Side-chain swaps in a minibinder against a DUF2066 domain-containing protein

The starting design was an 84-residue minibinder that sat with its strands and helices against a largely hydrophobic helix of its target, a DUF2066 domain-containing protein.

Target: MKKTLRALLACALACASTLAAAAAEAEKHFAPGFVALPQAAKLVVMPVDVELYSLSAGGVPEPKADWTASAQKHMKAELVRRTQSLGLTAQLMDDKAADEFAEPMALHAAVARSIALHHATGGAWSLPTKGGKLDWSFDDALRDLQARSGADYGLFIWVRDSYASAERKLAMVGLALLGVGLTGGMQMGYASLVDLNSGKVLWFNRLARGSGDLREAKEAAESIDVLLTGFPKPQ

Starting design: MKKEVVLALLPSGKYIYVDERGTLHFEKGDGEKKLEEFKKKVDEGIYDNLIVIRSAKELFEALFPDKEKHKHIYEILKEKFDNA

Backbone model:
């Protein structure tokens, strides 16, 4: 077999391996048997569950309401844009509804953290009974949400970010001179698409970034776009 | 929104800064030139505050209000700062 033909075969095998790895990674974000939203899917988008903190010198988080309000505004604007660009029939819930639906939003935070640890990270933290599959549920906890929204699906967004205070930044300088590194903060996010009828999590994604200022519109939009990477399109 | 930067000017002429996001940078460049750049950004309203550290004493006093209780820490900081 000539050198040219061997090179073409090797390239074809490498391409096939890359496609198989990408398909396996995409499959990890989806529940078994779920591939796409129906064309006429009725989606409710929950209020963005975002909180921004300042980190003290010792790393104690202090909530910053004005920072959180800015991030919430920017992230909601990008969610509107993305749902429209995806052709979704989406109802974006009013920010006032956050208090009304605090319990399902808190439950989402717990479910999403479990998925992030036991499924997305996995390894020693894997749950053997899950078999490596995205198989998490709210059970019937979302029935009130379904009835009141009239939607078939819910999109939950949870984001936390922290920013080093001046005191912590000074400590970081001092420790760097001693050869010790501290982090200045970490942006964490979860996005969950949930079947409101069954309570099953159909699609899940997470975000972990050491950069991006959510108080700025462009960077907040980038974080939403990353969270929605691979979001199921309507058929 | 409060955008704060900390800049430490080292004896070698190098510098350390922590940006408004909280990322630490240890740079070989001209620290005095960087200081002028950051002062300009404060004047333009891009940054709300700039904290400048020029000595181990300034760093220690910023970190430890009770100097007498932490004298041994100062000696360590001074050694590292003065040789950076």
């Amino acid at each position: 077999m000539k050198k040219t033909l061997r090179a073409l075969l090797a390239c074809a095998l490498a391409c096939a391996s890359t496609l198989a790895a990408a398909a396996a990674e995409a499959e990890k974000h989806f529940a078994p048997g779920f591939v796409a939203l129906p064309q006429a899917a009725k989606l409710v988008v929950m209020p963005v569950d975002v909180e921004l903190y300042s980190l003290s010198a010792g790393g104690v988080p202090e909530p910053k309401a004005d920072w959180t309000a800015s991030a919430q505004k920017h992230m909601k604007a990008e969610l509107v844009r993305r749902t429209q660009s995806l052709g979704l029939t989406a109802q974006l819930m009013d920010d006032k509804a956050a208090d009304e639906f605090a319990e399902p939003m808190a439950l989402h935070a717990a479910v999403a953290r479990s998925i992030a640890l036991h499924h997305a990270t996995g390894g020693a933290w894997s749950l053997p009974t899950k078999g490596g599959k995205l198989d998490w549920s709210f059970d019937d906890a979302l029935r009130d949400l379904q009835a009141r929204s009239g939607a078939d699906y819910g999109l939950f967004i949870w984001v936390r970010d922290s920013y080093a205070s001046a005191e912590r930044k000074l400590a970081m300088v001092g420790l760097a001179l001693l050869g010790v590194g501290l982090t200045g903060g970490m942006q964490m996010g979860y996005a969950s698409l949930v079947d409101l009828n069954s309570g099953k999590v159909l699609w899940f994604n997470r975000l972990a970034r050491g950069s991006g200022d959510l108080r700025e519109a462009k960077e907040a939009a980038e974080s939403i776009d990353v969270l929605l990477t691979g979001f199921p399109k309507p058929q | 929104m409060k955008k704060e930067v900390v800049l430490a000017l080292l004896p070698s002429g190098k510098y350390i800064y922590v940006d408004e996001r909280g990322t630490l940078h240890f740079e070989k460049g001209d620290g005095e030139k960087k200081l002028e750049e950051f002062k300009k950004k404060v004047d333009e309203g891009i940054y709300d505050n700039l904290i400048v550290i020029r000595s181990a004493k300034e760093l220690f006093e910023a970190l430890f209000p009770d100097k007498e209780k932490h004298k041994h820490i100062y000696e360590i900081l001074k050694e590292k700062f003065d040789n950076a």

The structures and binding effects described here, however plausible, were computed and never measured.

Trp67 and all residues numbered above 84 are the target's; the rest are the binder's. Val6, Ile16, Val18, Leu24 and Ile53 in the binder's strands, with Leu59, Ala62, Leu63, Lys80 and Phe81 in its helices, covered the target helix from Lys169 to Leu178. Beyond that patch, Arg21 formed a salt bridge with target Asp161, as did Lys3 with Glu216. Each variant was built on and compared with the template, meaning the best design so far.

1. With alanine 8 to methionine and leucine 63 to tyrosine, the predicted grip on the target neither tightened nor loosened. Met8, in the first strand, reached target Val173 and Leu177, where alanine had only grazed Val173. Tyr63, in the second helix, kept Ala171 but lost Leu170, and Ile16 slipped off Leu177. Gains and losses may have cancelled, and neither swap was kept.

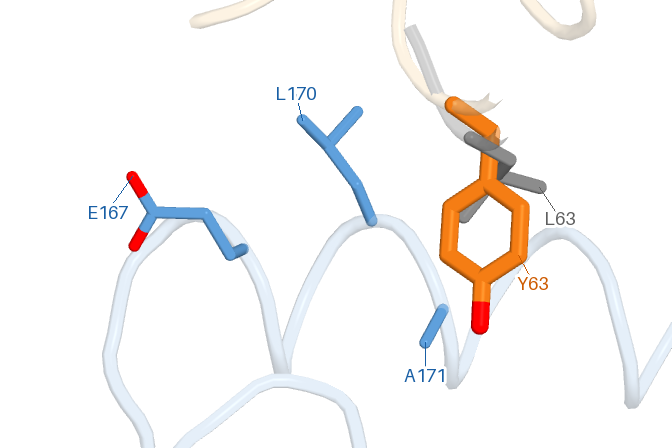
Leucine 63 to tyrosine beside Glu167, Leu170 and Ala171, with the old side chain gray, the new one orange and target residues blue. Each close-up shows one of several predicted models, with close polar atoms joined by dashes; some don't hold up in repeat predictions, and the text doesn't count them.

2. Swapping lysine 2 to serine and alanine 84 to proline made the binder a tighter predicted partner. Lys2 had brushed target Arg215, and serine brushed Trp67 as well. At the other end of the chain, proline gave up alanine's faint contact with Leu177, while Leu10 settled against that residue. These small shifts did not clearly explain the gain or assign it to either swap. Both entered the template.

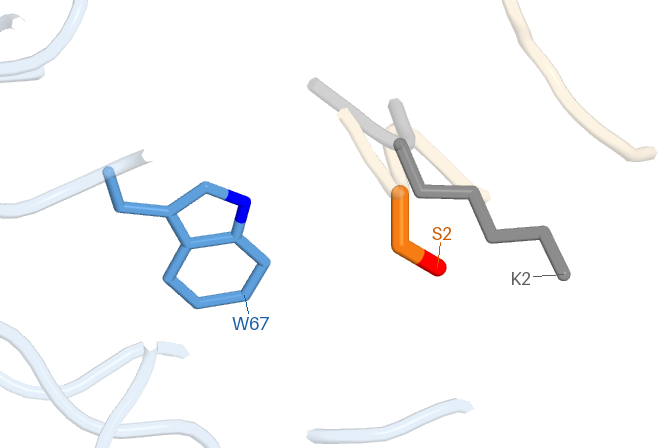
Lysine 2 to serine near target Trp67.

3. Computed affinity after swapping phenylalanine 60 to histidine stood about level with the template's. Neither ring at this second-helix position made lasting contact with the target, which probably explained the indifference. Phe60 stayed.

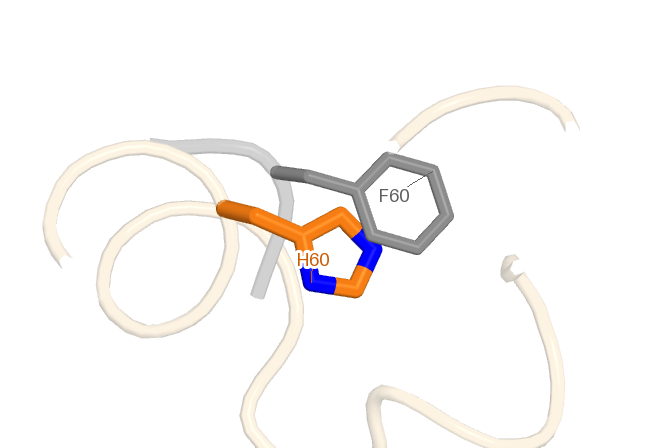
Phenylalanine 60 to histidine, with no target residue close enough to draw.

4. Threonine 23 to isoleucine with phenylalanine 81 to tryptophan left modelled binding essentially unchanged. Ile23, in the third strand, just reached target Ser211, whereas threonine had no steady partner. Trp81, in the third helix, lay against Leu177 as phenylalanine had, so the larger ring found nothing new. Neither swap was carried forward.

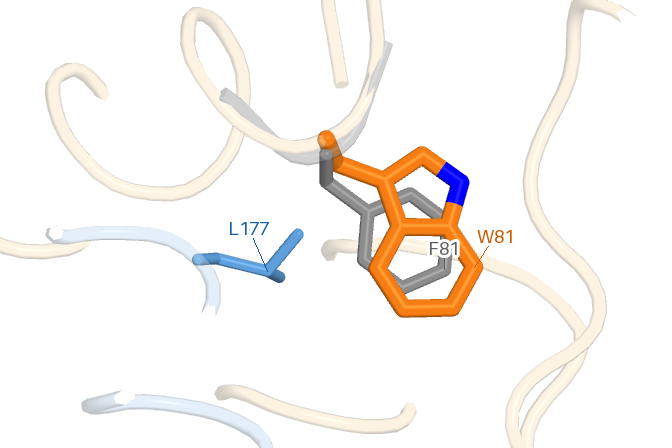
Phenylalanine 81 to tryptophan beside target Leu177.

5. The variant combining serine 12 to asparagine and threonine 23 to isoleucine was predicted to grip about as firmly as the template. Loop position 12 made no sustained target contact with either side chain, and Ile23 only skimmed target Gly210. The interface had hardly changed, and the template was retained.

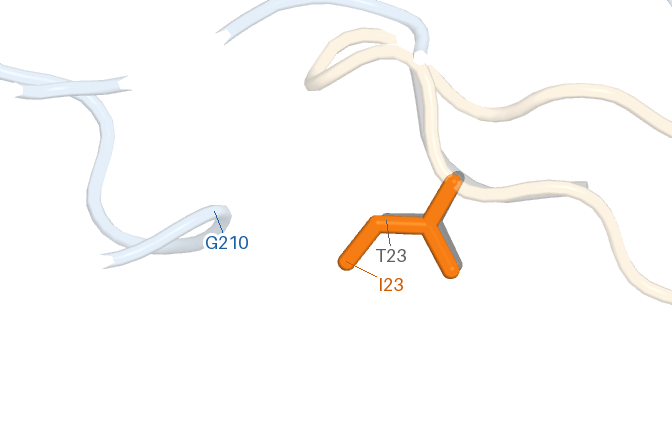
Threonine 23 to isoleucine near target Gly210.

6. With phenylalanine 81 swapped to isoleucine, the target was expected to find the binder a looser partner. Both side chains rested on target Leu177, and the variant even added a salt bridge from Lys3 to Asp213 and a contact from Arg21 to Gly210. The contacts alone did not explain the loss. Since tryptophan had been tolerated, a broad aromatic face may have covered Leu177 better than a short, branched chain. Phe81 stayed.

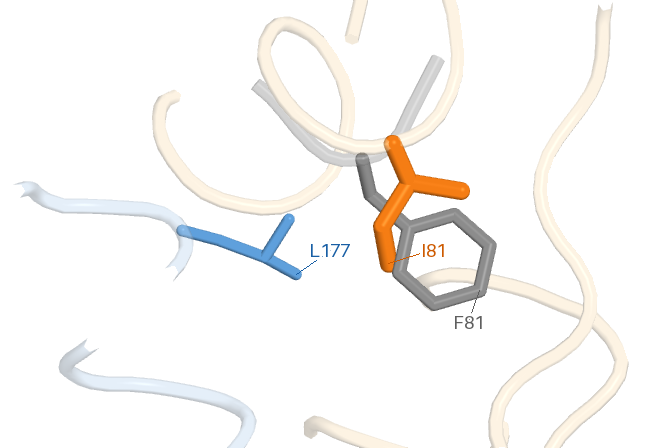
Phenylalanine 81 to isoleucine beside target Leu177.

7. After glutamate 4 to aspartate and leucine 77 to asparagine, predicted affinity stood below the template's. In the first strand, Asp4 kept the backbone hydrogen bond to target Lys169 but merely leaned on Ala166, whose backbone the longer glutamate had hydrogen-bonded. Position 77, in the third helix, stayed in light contact with Gly174 while trading Leu177 for Leu178. Either the shorter reach or a polar amide beside those leucines could have been responsible, and both swaps were dropped.

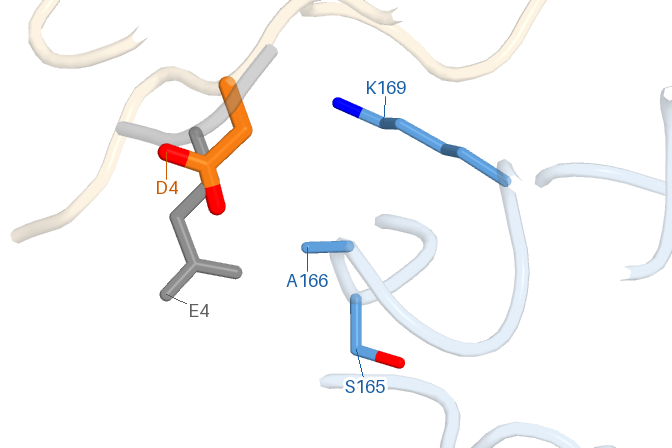
Glutamate 4 to aspartate with target Ser165, Ala166 and Lys169.

8. Together, serine 12 to asparagine, glutamate 20 to proline and isoleucine 76 to leucine strengthened predicted binding. Glu20 had only grazed target Lys169 and Arg215, whereas the backbone of Pro20 hydrogen-bonded to Arg215, although neighboring Asp19 lost its backbone bond to Lys169. In the third helix, Leu76 nestled against Leu178, which isoleucine had scarcely reached. Asn12 found no partner. Proline may have steadied its loop and leucine improved the hydrophobic fit, but neither was tested alone. All three swaps joined the template.

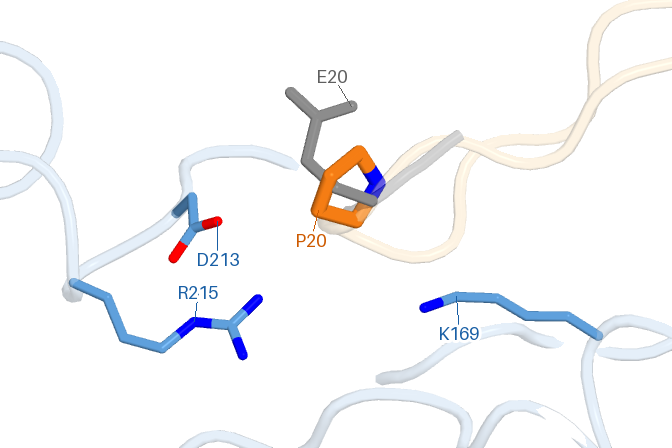
Glutamate 20 to proline with target Lys169, Asp213 and Arg215.

9. With valine 18 to tryptophan and phenylalanine 26 to valine, the computed grip loosened greatly. Val18, in the second strand, had fitted against target Lys169 and Met172, and Phe26, in the third, against Leu177. The variant could not be placed reliably on the target, so its contacts were unknown. Crowding by tryptophan and a gap left by the missing phenyl ring were both possible causes. The pair was discarded.

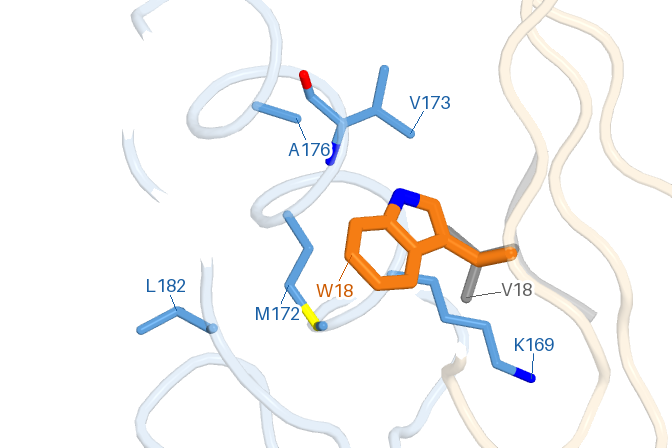
Valine 18 to tryptophan with target Lys169, Met172, Val173, Ala176 and Leu182.

10. Engineering in valine 6 to isoleucine and valine 18 to leucine produced a far looser predicted partner. These strand positions kept their target neighbors, Lys169 and Leu170 for Ile6, and Lys169 and Met172 for Leu18. Pro20 and Arg21 even gained backbone hydrogen bonds, to Lys169 and Ala164 respectively, so the contacts offered no explanation. Both variants that enlarged Val18 fared badly, hinting at limited room, though each carried a second swap. The valines stayed.

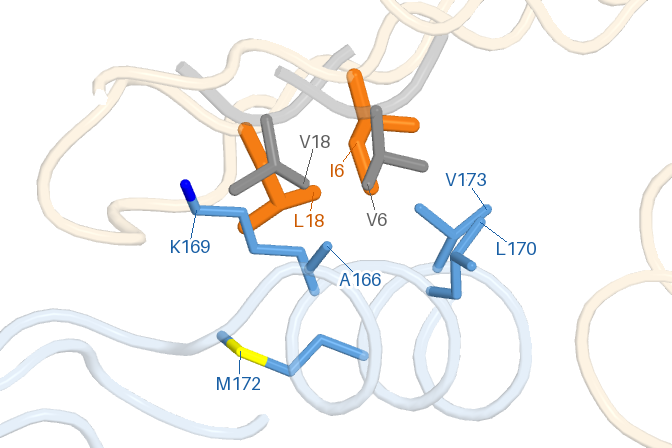
Valine 6 to isoleucine and valine 18 to leucine with target Ala166, Lys169, Leu170, Met172 and Val173.

11. After arginine 21 to aspartate and leucine 24 to glutamate, modelled affinity fell far below the template's. Asp21 still met target Tyr163 and Ser211 and hydrogen-bonded to the Gly212 backbone, but arginine's salt bridge to Asp161 and hydrogen bonds to Ser162 and Tyr163 were gone. Glu24, in the third strand, kept Met172 and lost Ala176. A negative charge near Asp161 and another on a hydrophobic surface could each have been costly. Neither was kept.

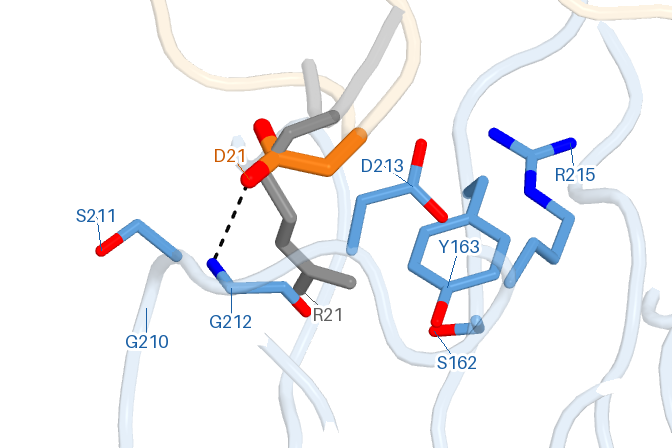
Arginine 21 to aspartate with target Ser162, Tyr163, Gly210 through Asp213, and Arg215.

12. Threonine 23 to isoleucine, made alone, strengthened computed binding. Threonine had lightly touched target Gly210, while isoleucine sat snugly against Ser211, presumably burying more surface. In variants 4 and 5, the same swap had only skimmed this target loop and brought no net gain. The template had since acquired Pro20, which may have positioned it better, although that link was not isolated. Ile23 entered the template.

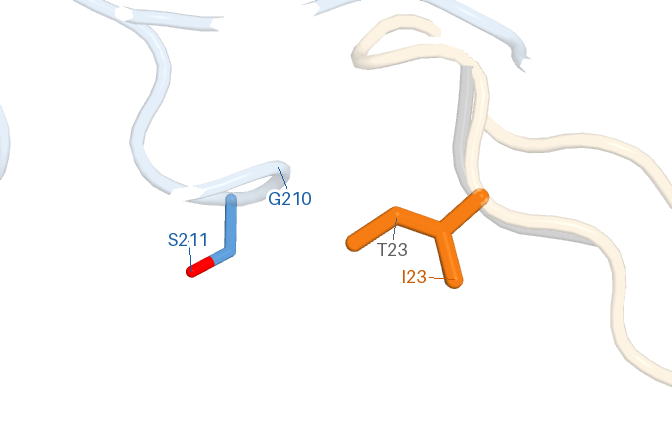
Threonine 23 to isoleucine beside target Gly210 and Ser211.

13. Swapping arginine 21 to asparagine loosened the predicted grip sharply. From its loop, arginine had paired with target Asp161, hydrogen-bonded to the backbones of Ser162 and Gly212, and lain along Tyr163 and Ser211 through Asp213. Asparagine managed only glancing contacts, while Pro20 lost Arg215 and Ile23 lost Ser211. This single swap suggested that arginine's length and positive charge anchored the surrounding loop. Arg21 stayed.

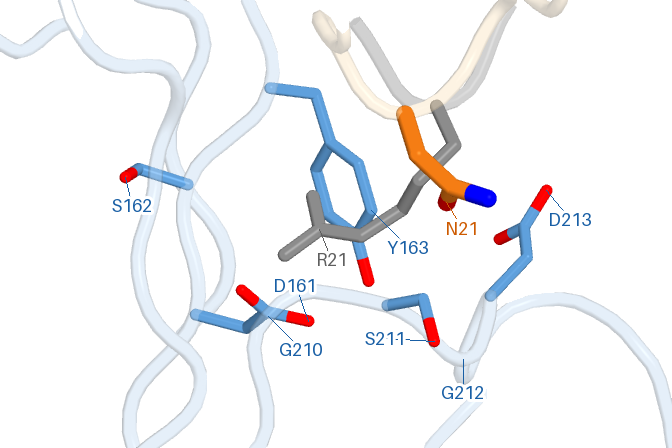
Arginine 21 to asparagine with target Asp161 through Tyr163 and Gly210 through Asp213.

14. With isoleucine 16 to leucine, arginine 21 to threonine and leucine 76 to isoleucine, the target was expected to find the binder a much looser partner. Leu16, in the second strand, preserved contact with target Val173 and Leu177, but Ile76 drew back from Leu178, and Thr21 retained only Asp213. Given variant 13, losing arginine was the likeliest cause, though the other swaps may have contributed. None was adopted.

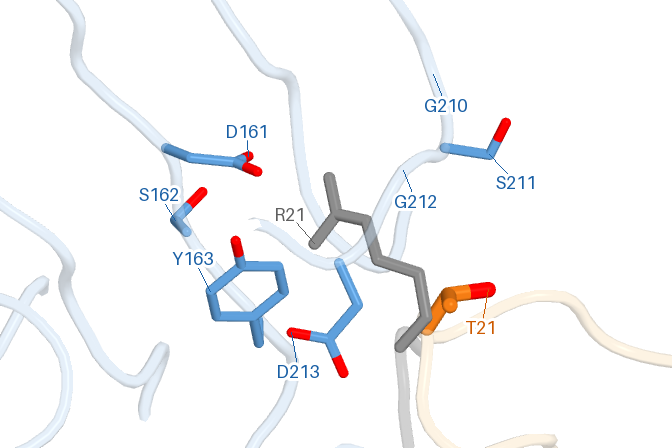
Arginine 21 to threonine with target Asp161 through Tyr163 and Gly210 through Asp213.

15. Predicted affinity after leucine 59 to alanine stood far below the template's. Leucine had reached from the second helix to target Val173, whereas alanine only brushed Leu170 and Gly174. Leu24 also lost Met172, Ile53 lost Leu170, and Pro20 lost its bond to Arg215. New contacts from Glu4 and Val6 did not compensate. The small side chain probably left a hollow that unsettled the wider interface, and Leu59 stayed.

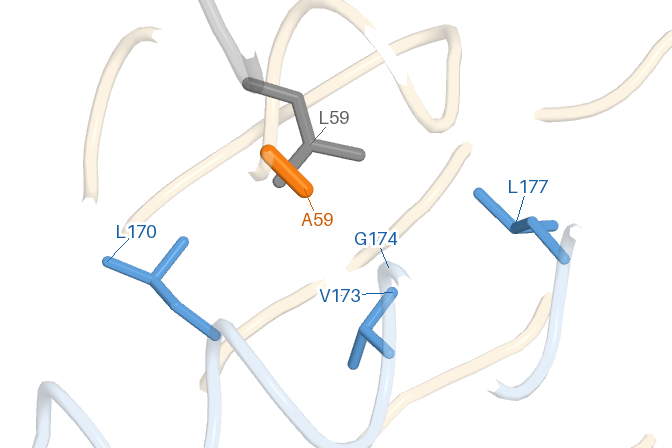
Leucine 59 to alanine with target Leu170, Val173, Gly174 and Leu177.

The best design overall was variant 12, which differed from the start by Ser2, Asn12, Pro20, Ile23, Leu76 and Pro84. It was predicted to bind far better than the starting design, and its interface was modelled with confidence.

Final design: MSKEVVLALLPNGKYIYVDPRGILHFEKGDGEKKLEEFKKKVDEGIYDNLIVIRSAKELFEALFPDKEKHKHIYELLKEKFDNP

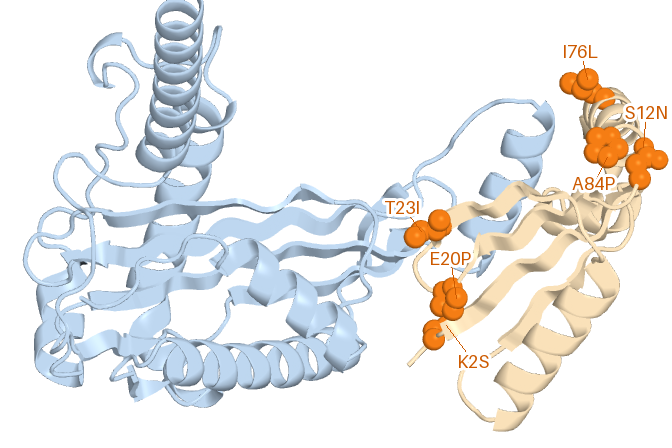
The final complex, with the target pale blue, the binder pale orange and side chains that differ from the start as orange spheres.

The predictions favored a closely fitted hydrophobic surface along the target helix. Binder Val6 and Val18 met Lys169, Leu170 and Met172, Leu24 met Met172 and Ala176, Leu59 met Val173, Phe81 met Leu177, and Leu76 met Leu178. Single swaps supported leucine's bulk at position 59 and an aromatic ring at 81. The case for small side chains at 6 and 18, nonpolar ones at 24, 26 and 77, leucine at 76 and glutamate at 4 rested on combined swaps and was less certain.

Beside the helix, the predictions favored the long, positive Arg21 reaching target Asp161 and nearby backbone, flanked by Pro20 at Arg215 and a nonpolar Ile23 at Ser211. They argued most clearly against replacing Arg21, shrinking Leu59 or removing the ring at 81, and more tentatively against enlarging the strand valines or putting charge on the helix's hydrophobic face.